Scientist: How does a small helical binder grip a surface that mixes charged arginines, nonpolar side chains and exposed loop backbone? That is the problem posed by this site on an HMA domain-containing protein from a Nitrospirota bacterium.

The target sequence is: MALTVGLAVFQPAGASHAAMERVPVMLTGPGCDTHENELSKALLTLQGVNAAHFHRIPDHVLVDITVGMITPEELVQHLNTAATSWQCRAEIMQSCITAPPAPQTRKDAP

The starting minibinder, 70 residues long, is: SYIIEQLKRYFEKYRNRMSEEDRKMMYKLLFIMEEAKRLAEEPEAYLQNDEFQDAKFYAPYLIMKAMKNQ

Predicted starting complex, target first:
Amino acid sequence: MALTVGLAVFQPAGASHAAMERVPVMLTGPGCDTHENELSKALLTLQGVNAAHFHRIPDHVLVDITVGMITPEELVQHLNTAATSWQCRAEIMQSCITAPPAPQTRKDAP
Amino acid sequence: SYIIEQLKRYFEKYRNRMSEEDRKMMYKLLFIMEEAKRLAEEPEAYLQNDEFQDAKFYAPYLIMKAMKNQ
């Protein structure tokens, strides 16, 4: 067991460690479904990626990362390095609907 | 919560462009978010709830799909 048995000797600065963030990644292209296992494997080999949840949202993978070990931008860059050969493109889903309060929300929100 | 209120406002604005299936999903997602908030032991604990986080990303997807209206 990577977390508790043979590997615990050199990694337990904390249990499952720092704060986790769920990153919504949009997947576009005909190869995203046919190469899902390859995409999952590519994601899970990255340091700081703890889980990849397919099929929670159509055309998305929700990726759980450890804050500070990898950024959402690095995640997508690494994923696209592999995904392009499978006719699949990844990008961070950006949404102004759930953005933090900012000047734009003052204009759009009552 | 700001997130839930924002999603409700957008849902009301665009609900007529949604399929019946997508409207049903929106009601389900909003219910999930409200329940996570209601059941939370602390005022902001719901923000880390797994089902809340899924709904937080799924609901905007449905609204943006409706905004594109075909």

Colleague: The binder's third helix faces the target's strands and an adjoining loop, while its first helix lies against the loop around target I97. All structures and binding outcomes here are computed, not measured. Each mutant is built on the baseline, the best design so far.

Scientist: What does Q6N+Y10Q do in the binder's first helix?

Colleague: Predicted binding is essentially unchanged, so the baseline stays. Both original residues rest against target I97. N6 only grazes target I97 and A99, and Q10 has no lasting contact, while binder M64 picks up target M93. The original pair seems dispensable here.

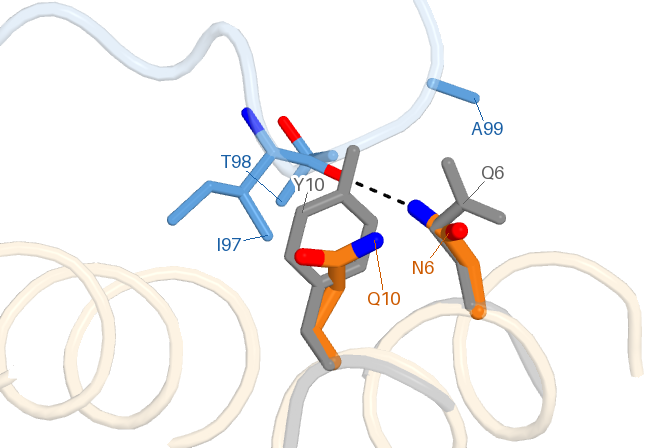
Q6N+Y10Q near target I97, T98 and A99, with the old binder overlaid on the new pose, old side chains gray, new ones orange and target residues blue. In every panel, a dashed line is a polar contact in that particular model; the discussion ignores those that don't recur across predictions.

Scientist: And R9Y+M64W?

Colleague: Computed binding goes up, and both mutations enter the baseline. In the third helix, M64 only brushes target Q94, S95 and I97, whereas W64 settles against M26 on a target strand. A broad ring suits methionine's flexible, nonpolar side chain. Position 9 has no persistent contact either way, so W64 is the likelier cause, though it is not isolated.

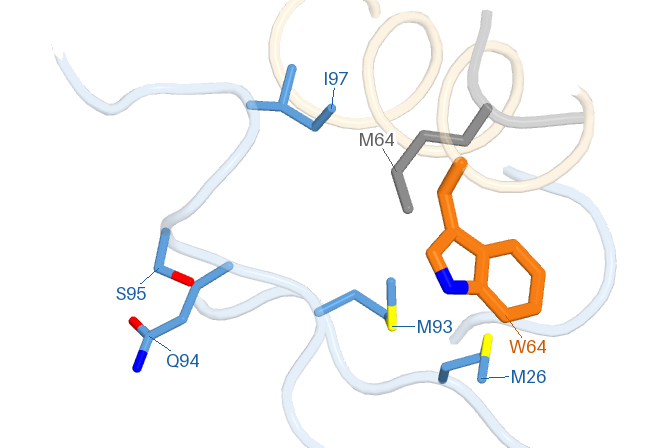
M64W with target M26, M93, Q94, S95 and I97.

Scientist: What about D54E+F57Y, both in the third helix?

Colleague: Predicted affinity is much lower. In the baseline, D54 forms salt bridges with target R22 and R56, and F57 lies against target R22, P24 and L62. The mutant cannot be placed reliably, so its contacts are unknown. A longer acid or an added hydroxyl might disturb a close fit.

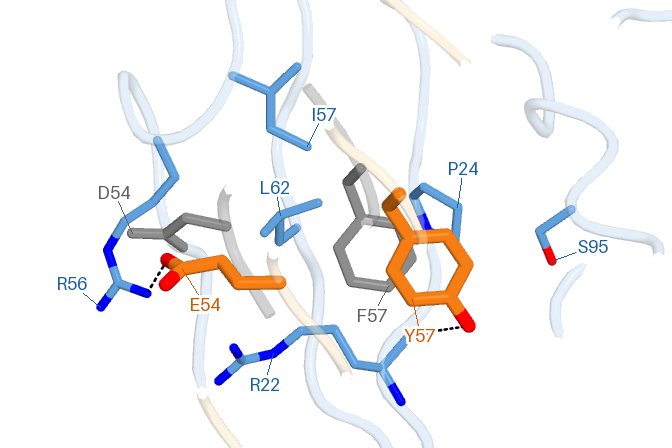
D54E+F57Y with target R22, P24, R56 and L62.

Scientist: How does Y58F+Y61H fare, further along that helix?

Colleague: Computed binding drops sharply. Both tyrosines cover target I57 and P58, and Y61 also meets target H60 and hydrogen-bonds to target D59. No dependable arrangement emerges for the mutant, and I cannot separate the missing hydroxyl at 58 from the smaller, more polar ring at 61.

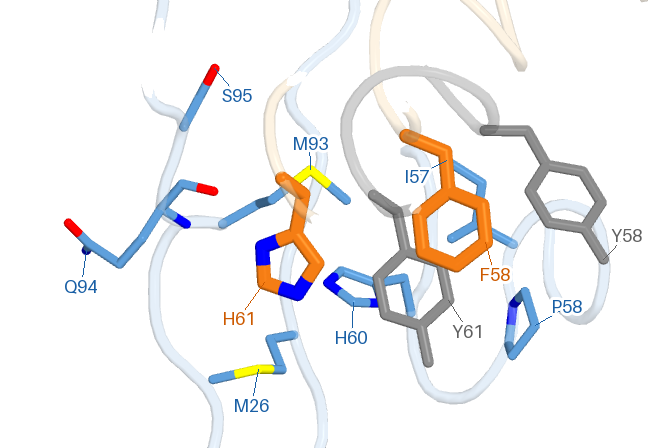
Y58F+Y61H with target residues including I57, P58 and H60.

Scientist: What happens with Y2H+D54E?

Colleague: Predicted binding is reduced. Y2, in the first helix, normally touches target P101, and D54 pairs with the two target arginines, but the mutant's placement is uncertain. D54E now appears in two losing mutants, which suggests that the acid's length matters without proving it.

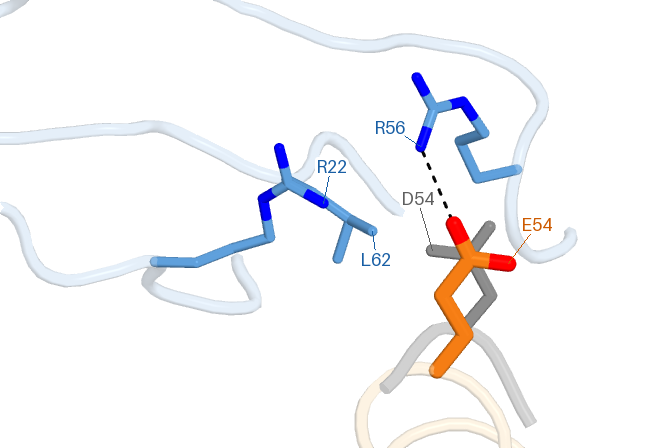
D54E beside target R22, R56 and L62.

Scientist: And Y10R+Y58L?

Colleague: This pair is expected to hurt badly. It removes the rings lying against target I97 and against target I57 and P58, and leaves no trustworthy pose. A charge may sit poorly beside isoleucine, or leucine may cover the loop less well than a flat ring.

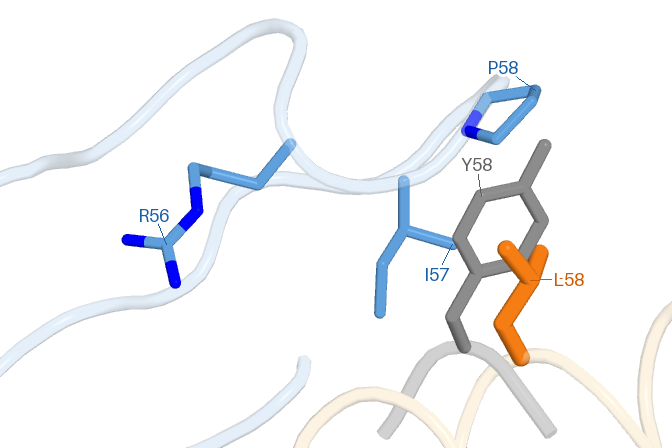
Y58L beside target R56, I57 and P58.

Scientist: What does F31Y do in the second helix?

Colleague: Predicted affinity holds about level, and the mutation is not kept. Neither ring makes sustained contact with the target. Binder D54 loses its salt bridge to target R22, an indirect change that the contacts at 31 do not explain.

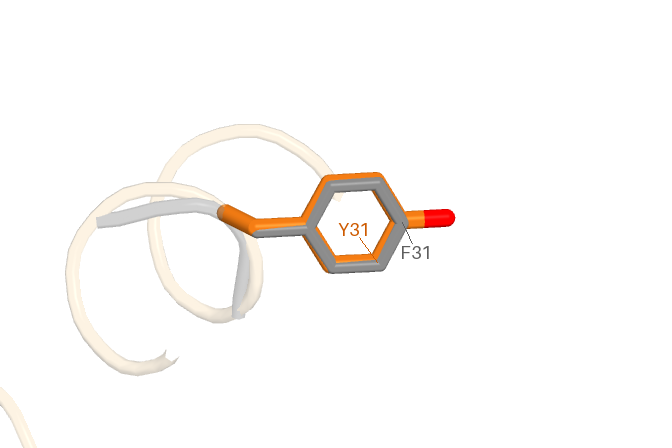
F31Y, with the old binder overlaid on the new pose and no target residue near enough to draw.

Scientist: What about E44G+P60N?

Colleague: Predicted binding is greatly improved, making this the baseline. In the third helix, P60 simply leans on target I97. N60 fits against target M93, S95 and C96 and hydrogen-bonds to the backbone of target Q94 and C96. An amide can both donate and accept hydrogen bonds, which suits exposed loop backbone, and removing proline may also relax the helix.

Elsewhere, binder D54 gains target L62 and binder I63 gains target C96, while binder D50 loses its salt bridge to target R56. Position 44, in a binder loop, has no stable contact before or after. N60 is therefore the plausible driver, although G44 could contribute.

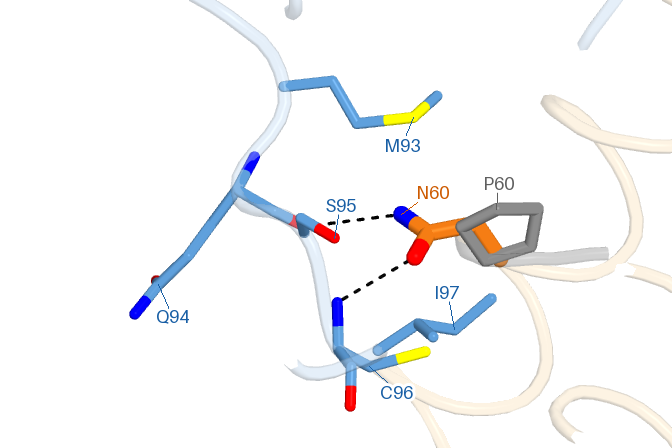
P60N with target M93, Q94, S95, C96 and I97.

Scientist: How does D54S+Y61E compare with that?

Colleague: Computed binding goes far down, with no reliable pose. Serine cannot supply the charge that D54 offers target R22 and R56. Glutamate puts a charge where Y61 covers target I57, P58 and H60. Either change could be responsible.

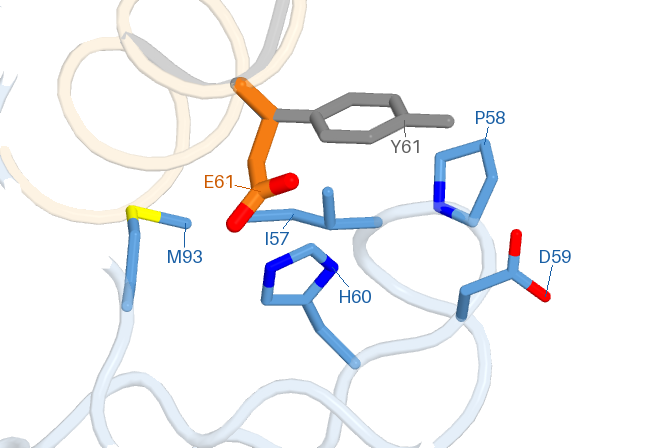
Y61E overlaid on the earlier pose, near target I57, P58, D59 and H60.

Scientist: And Y61L alone?

Colleague: Predicted affinity is far lower, and this time one position is responsible. Y61 spreads across target I57, P58 and H60, whereas the leucine mutant has no convincing placement. Being nonpolar is apparently insufficient, and the ring's reach or flat face probably matters.

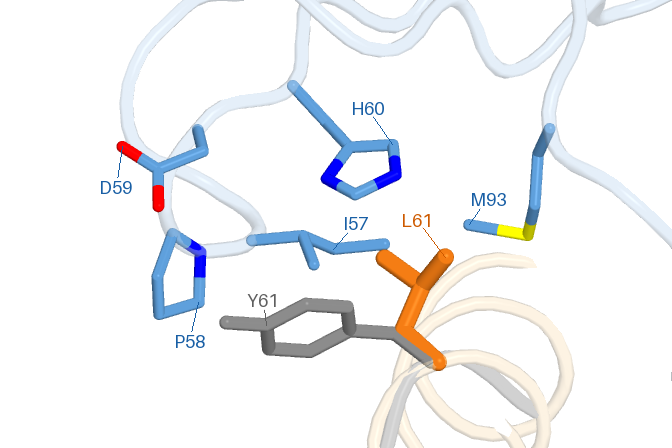
Y61L superimposed on the earlier pose, beside target I57, P58 and H60.

Scientist: What comes of Y2W+Y61F?

Colleague: Predicted binding is about the same, so neither is carried forward. F61 keeps the contacts with target I57, P58 and H60, suggesting that the ring matters more than the hydroxyl. Y2 touches target P100 and P101, while W2 reaches target T98, A99, P100 and D108, with a backbone hydrogen bond to D108. Binder M67 also gains target C96, yet there is no net benefit.

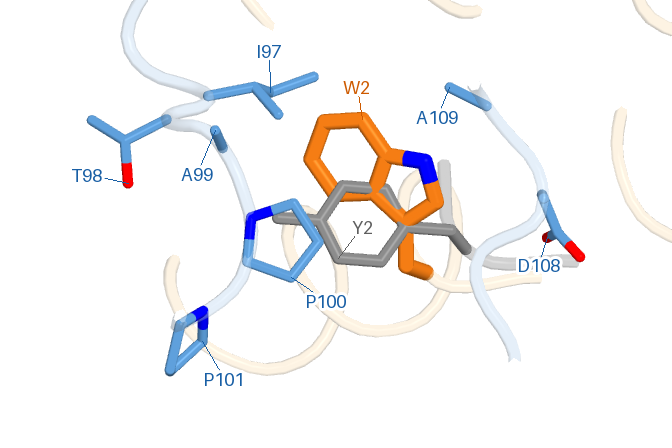
Y2W with target residues including T98, A99, P100, P101 and D108.

Scientist: And N60L+Y61I?

Colleague: Computed binding falls steeply, and the mutant's position on the target is unresolved. Leucine's side chain cannot replace the hydrogen bonds from N60 to target Q94 and C96, and isoleucine lacks the ring that covers target I57, P58 and H60. Both losses plausibly count.

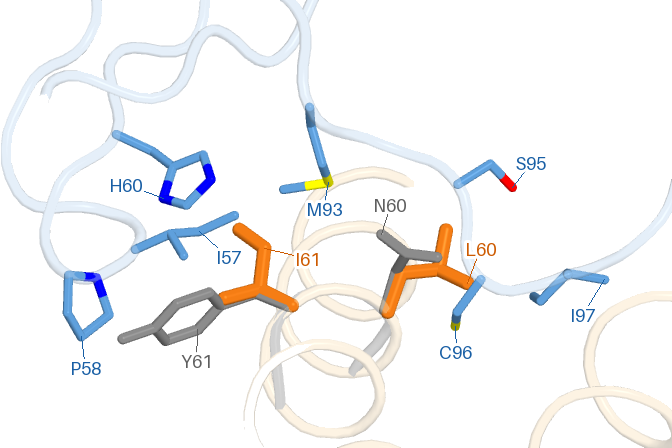
N60L+Y61I overlaid on the earlier pose, near target I57, P58, H60, S95 and C96.

Scientist: What about L7Q+Y61L?

Colleague: Predicted binding is strongly reduced, again without a credible pose. L7, in the first helix, makes a nonpolar contact with target I97 that glutamine may suit less well. But Y61L already causes a large loss alone, so this says little about position 7.

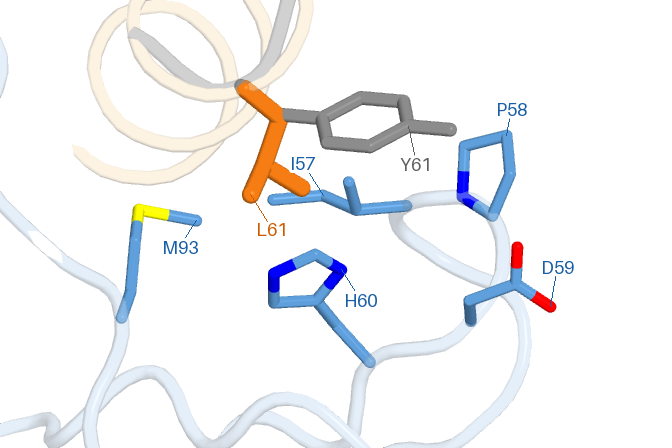
Y61L placed on the earlier pose, with target I57, P58, D59, H60 and M93.

Scientist: How does D54W+N60S turn out?

Colleague: Predicted affinity is much lower. W54 lies against target R56 and hydrogen-bonds to its backbone, but the salt bridges from D54 are gone. S60 only skims target M93, S95 and I97, without the backbone hydrogen bonds of N60, and binder I63 loses target C96. The new bulk seemingly cannot make up for the lost polar pairings.

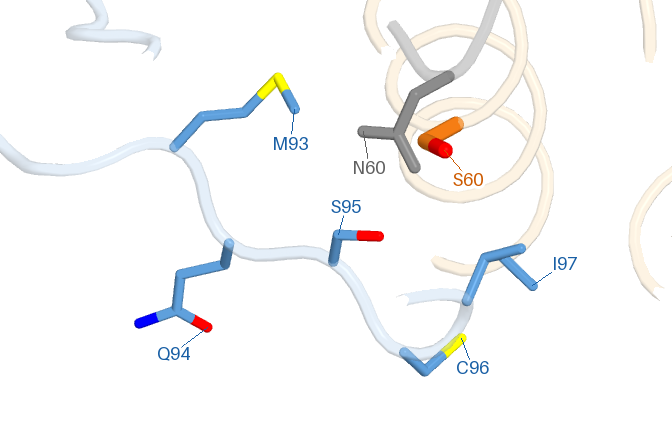
N60S with target M93, Q94, S95, C96 and I97.

Scientist: And W64F?

Colleague: Computed binding barely moves, so W64 stays. F64 trades target M26 for target Q94, S95 and C96, and binder Y10 gains C96 too. Either aromatic side chain appears workable here, with different partners.

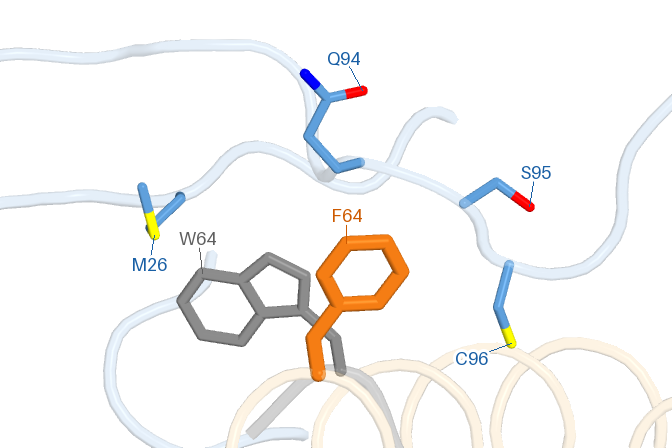
W64F with target M26, Q94, S95 and C96.

Scientist: What does Y10L do?

Colleague: Predicted affinity is higher, and L10 joins the baseline. Its contact shifts from target I97 to C96, whose small, fairly nonpolar side chain suits leucine. Binder Y2 gains target A99, and target M93 now meets binder W64 instead of N60. A compact nonpolar residue may let the loop settle better, whereas polar glutamine brings no gain in the earlier Q6N+Y10Q mutant.

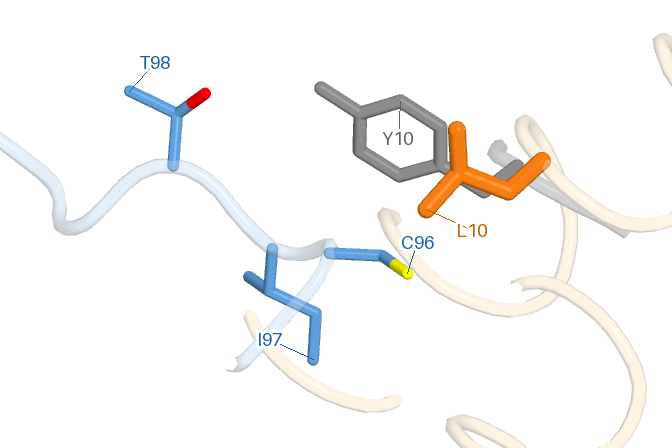
Y10L beside target C96, I97 and T98.

Scientist: And L7T+Y58M?

Colleague: These are expected to hurt considerably. T7 still touches target I97, and M58 still covers target I57 and P58. Binder L10 and N60 even gain contact with I97, including a hydrogen bond from N60 to its backbone, while binder D54 loses target L62. The contacts do not explain so large a drop.

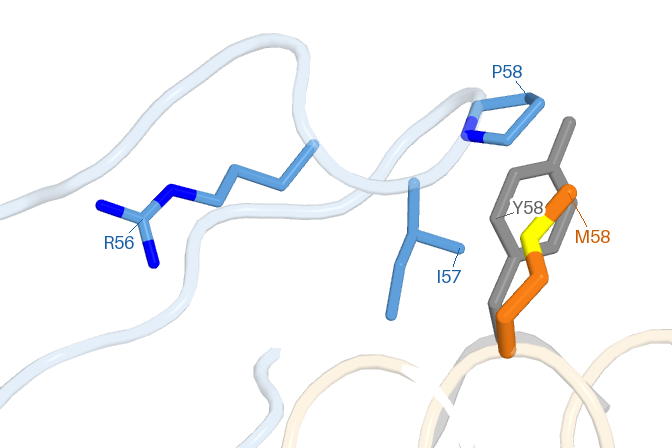
Y58M beside target R56, I57 and P58.

Scientist: Which design comes out best overall?

Colleague: The one carrying R9Y+Y10L+E44G+P60N+M64W. Its predicted binding is greatly improved over the start, and its interface is modelled with confidence.

Its sequence is: SYIIEQLKYLFEKYRNRMSEEDRKMMYKLLFIMEEAKRLAEEPGAYLQNDEFQDAKFYANYLIWKAMKNQ

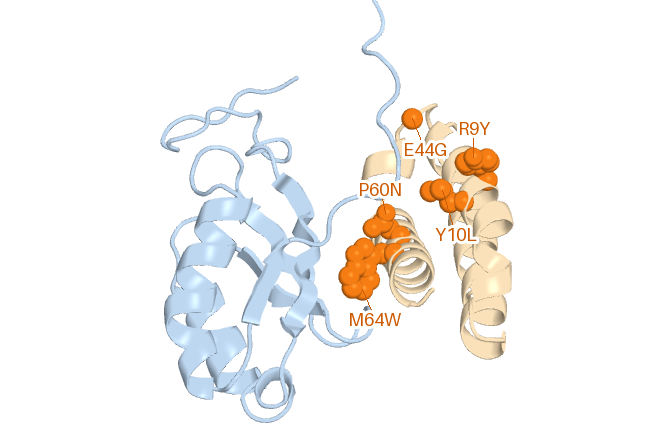
The whole final complex, with the target pale blue, the binder pale orange and side chains that differ from the start as orange spheres.

Scientist: So what does this target want from a binder?

Colleague: The predictions favor a third helix that combines aromatic packing with well-placed polar groups. The clearest need is at binder position 61, where tyrosine, or apparently phenylalanine, covers target I57, P58 and H60. They also favor aspartate at 54 for target R22 and R56, asparagine at 60 for the backbone of target Q94 and C96, and an aromatic residue at 64, though those preferences rest largely on paired mutations. In the first helix, leucine at 10 suits target C96.

Avoid leucine at 61, and probably other nonaromatic residues there. Lengthening or neutralizing D54, or replacing N60, is expected to be risky. It is also safest to keep binder F57 against target R22 and P24, Y58 against target I57 and P58, and L7 against target I97. Every mutant that changes them has much lower predicted binding, although none changes them alone.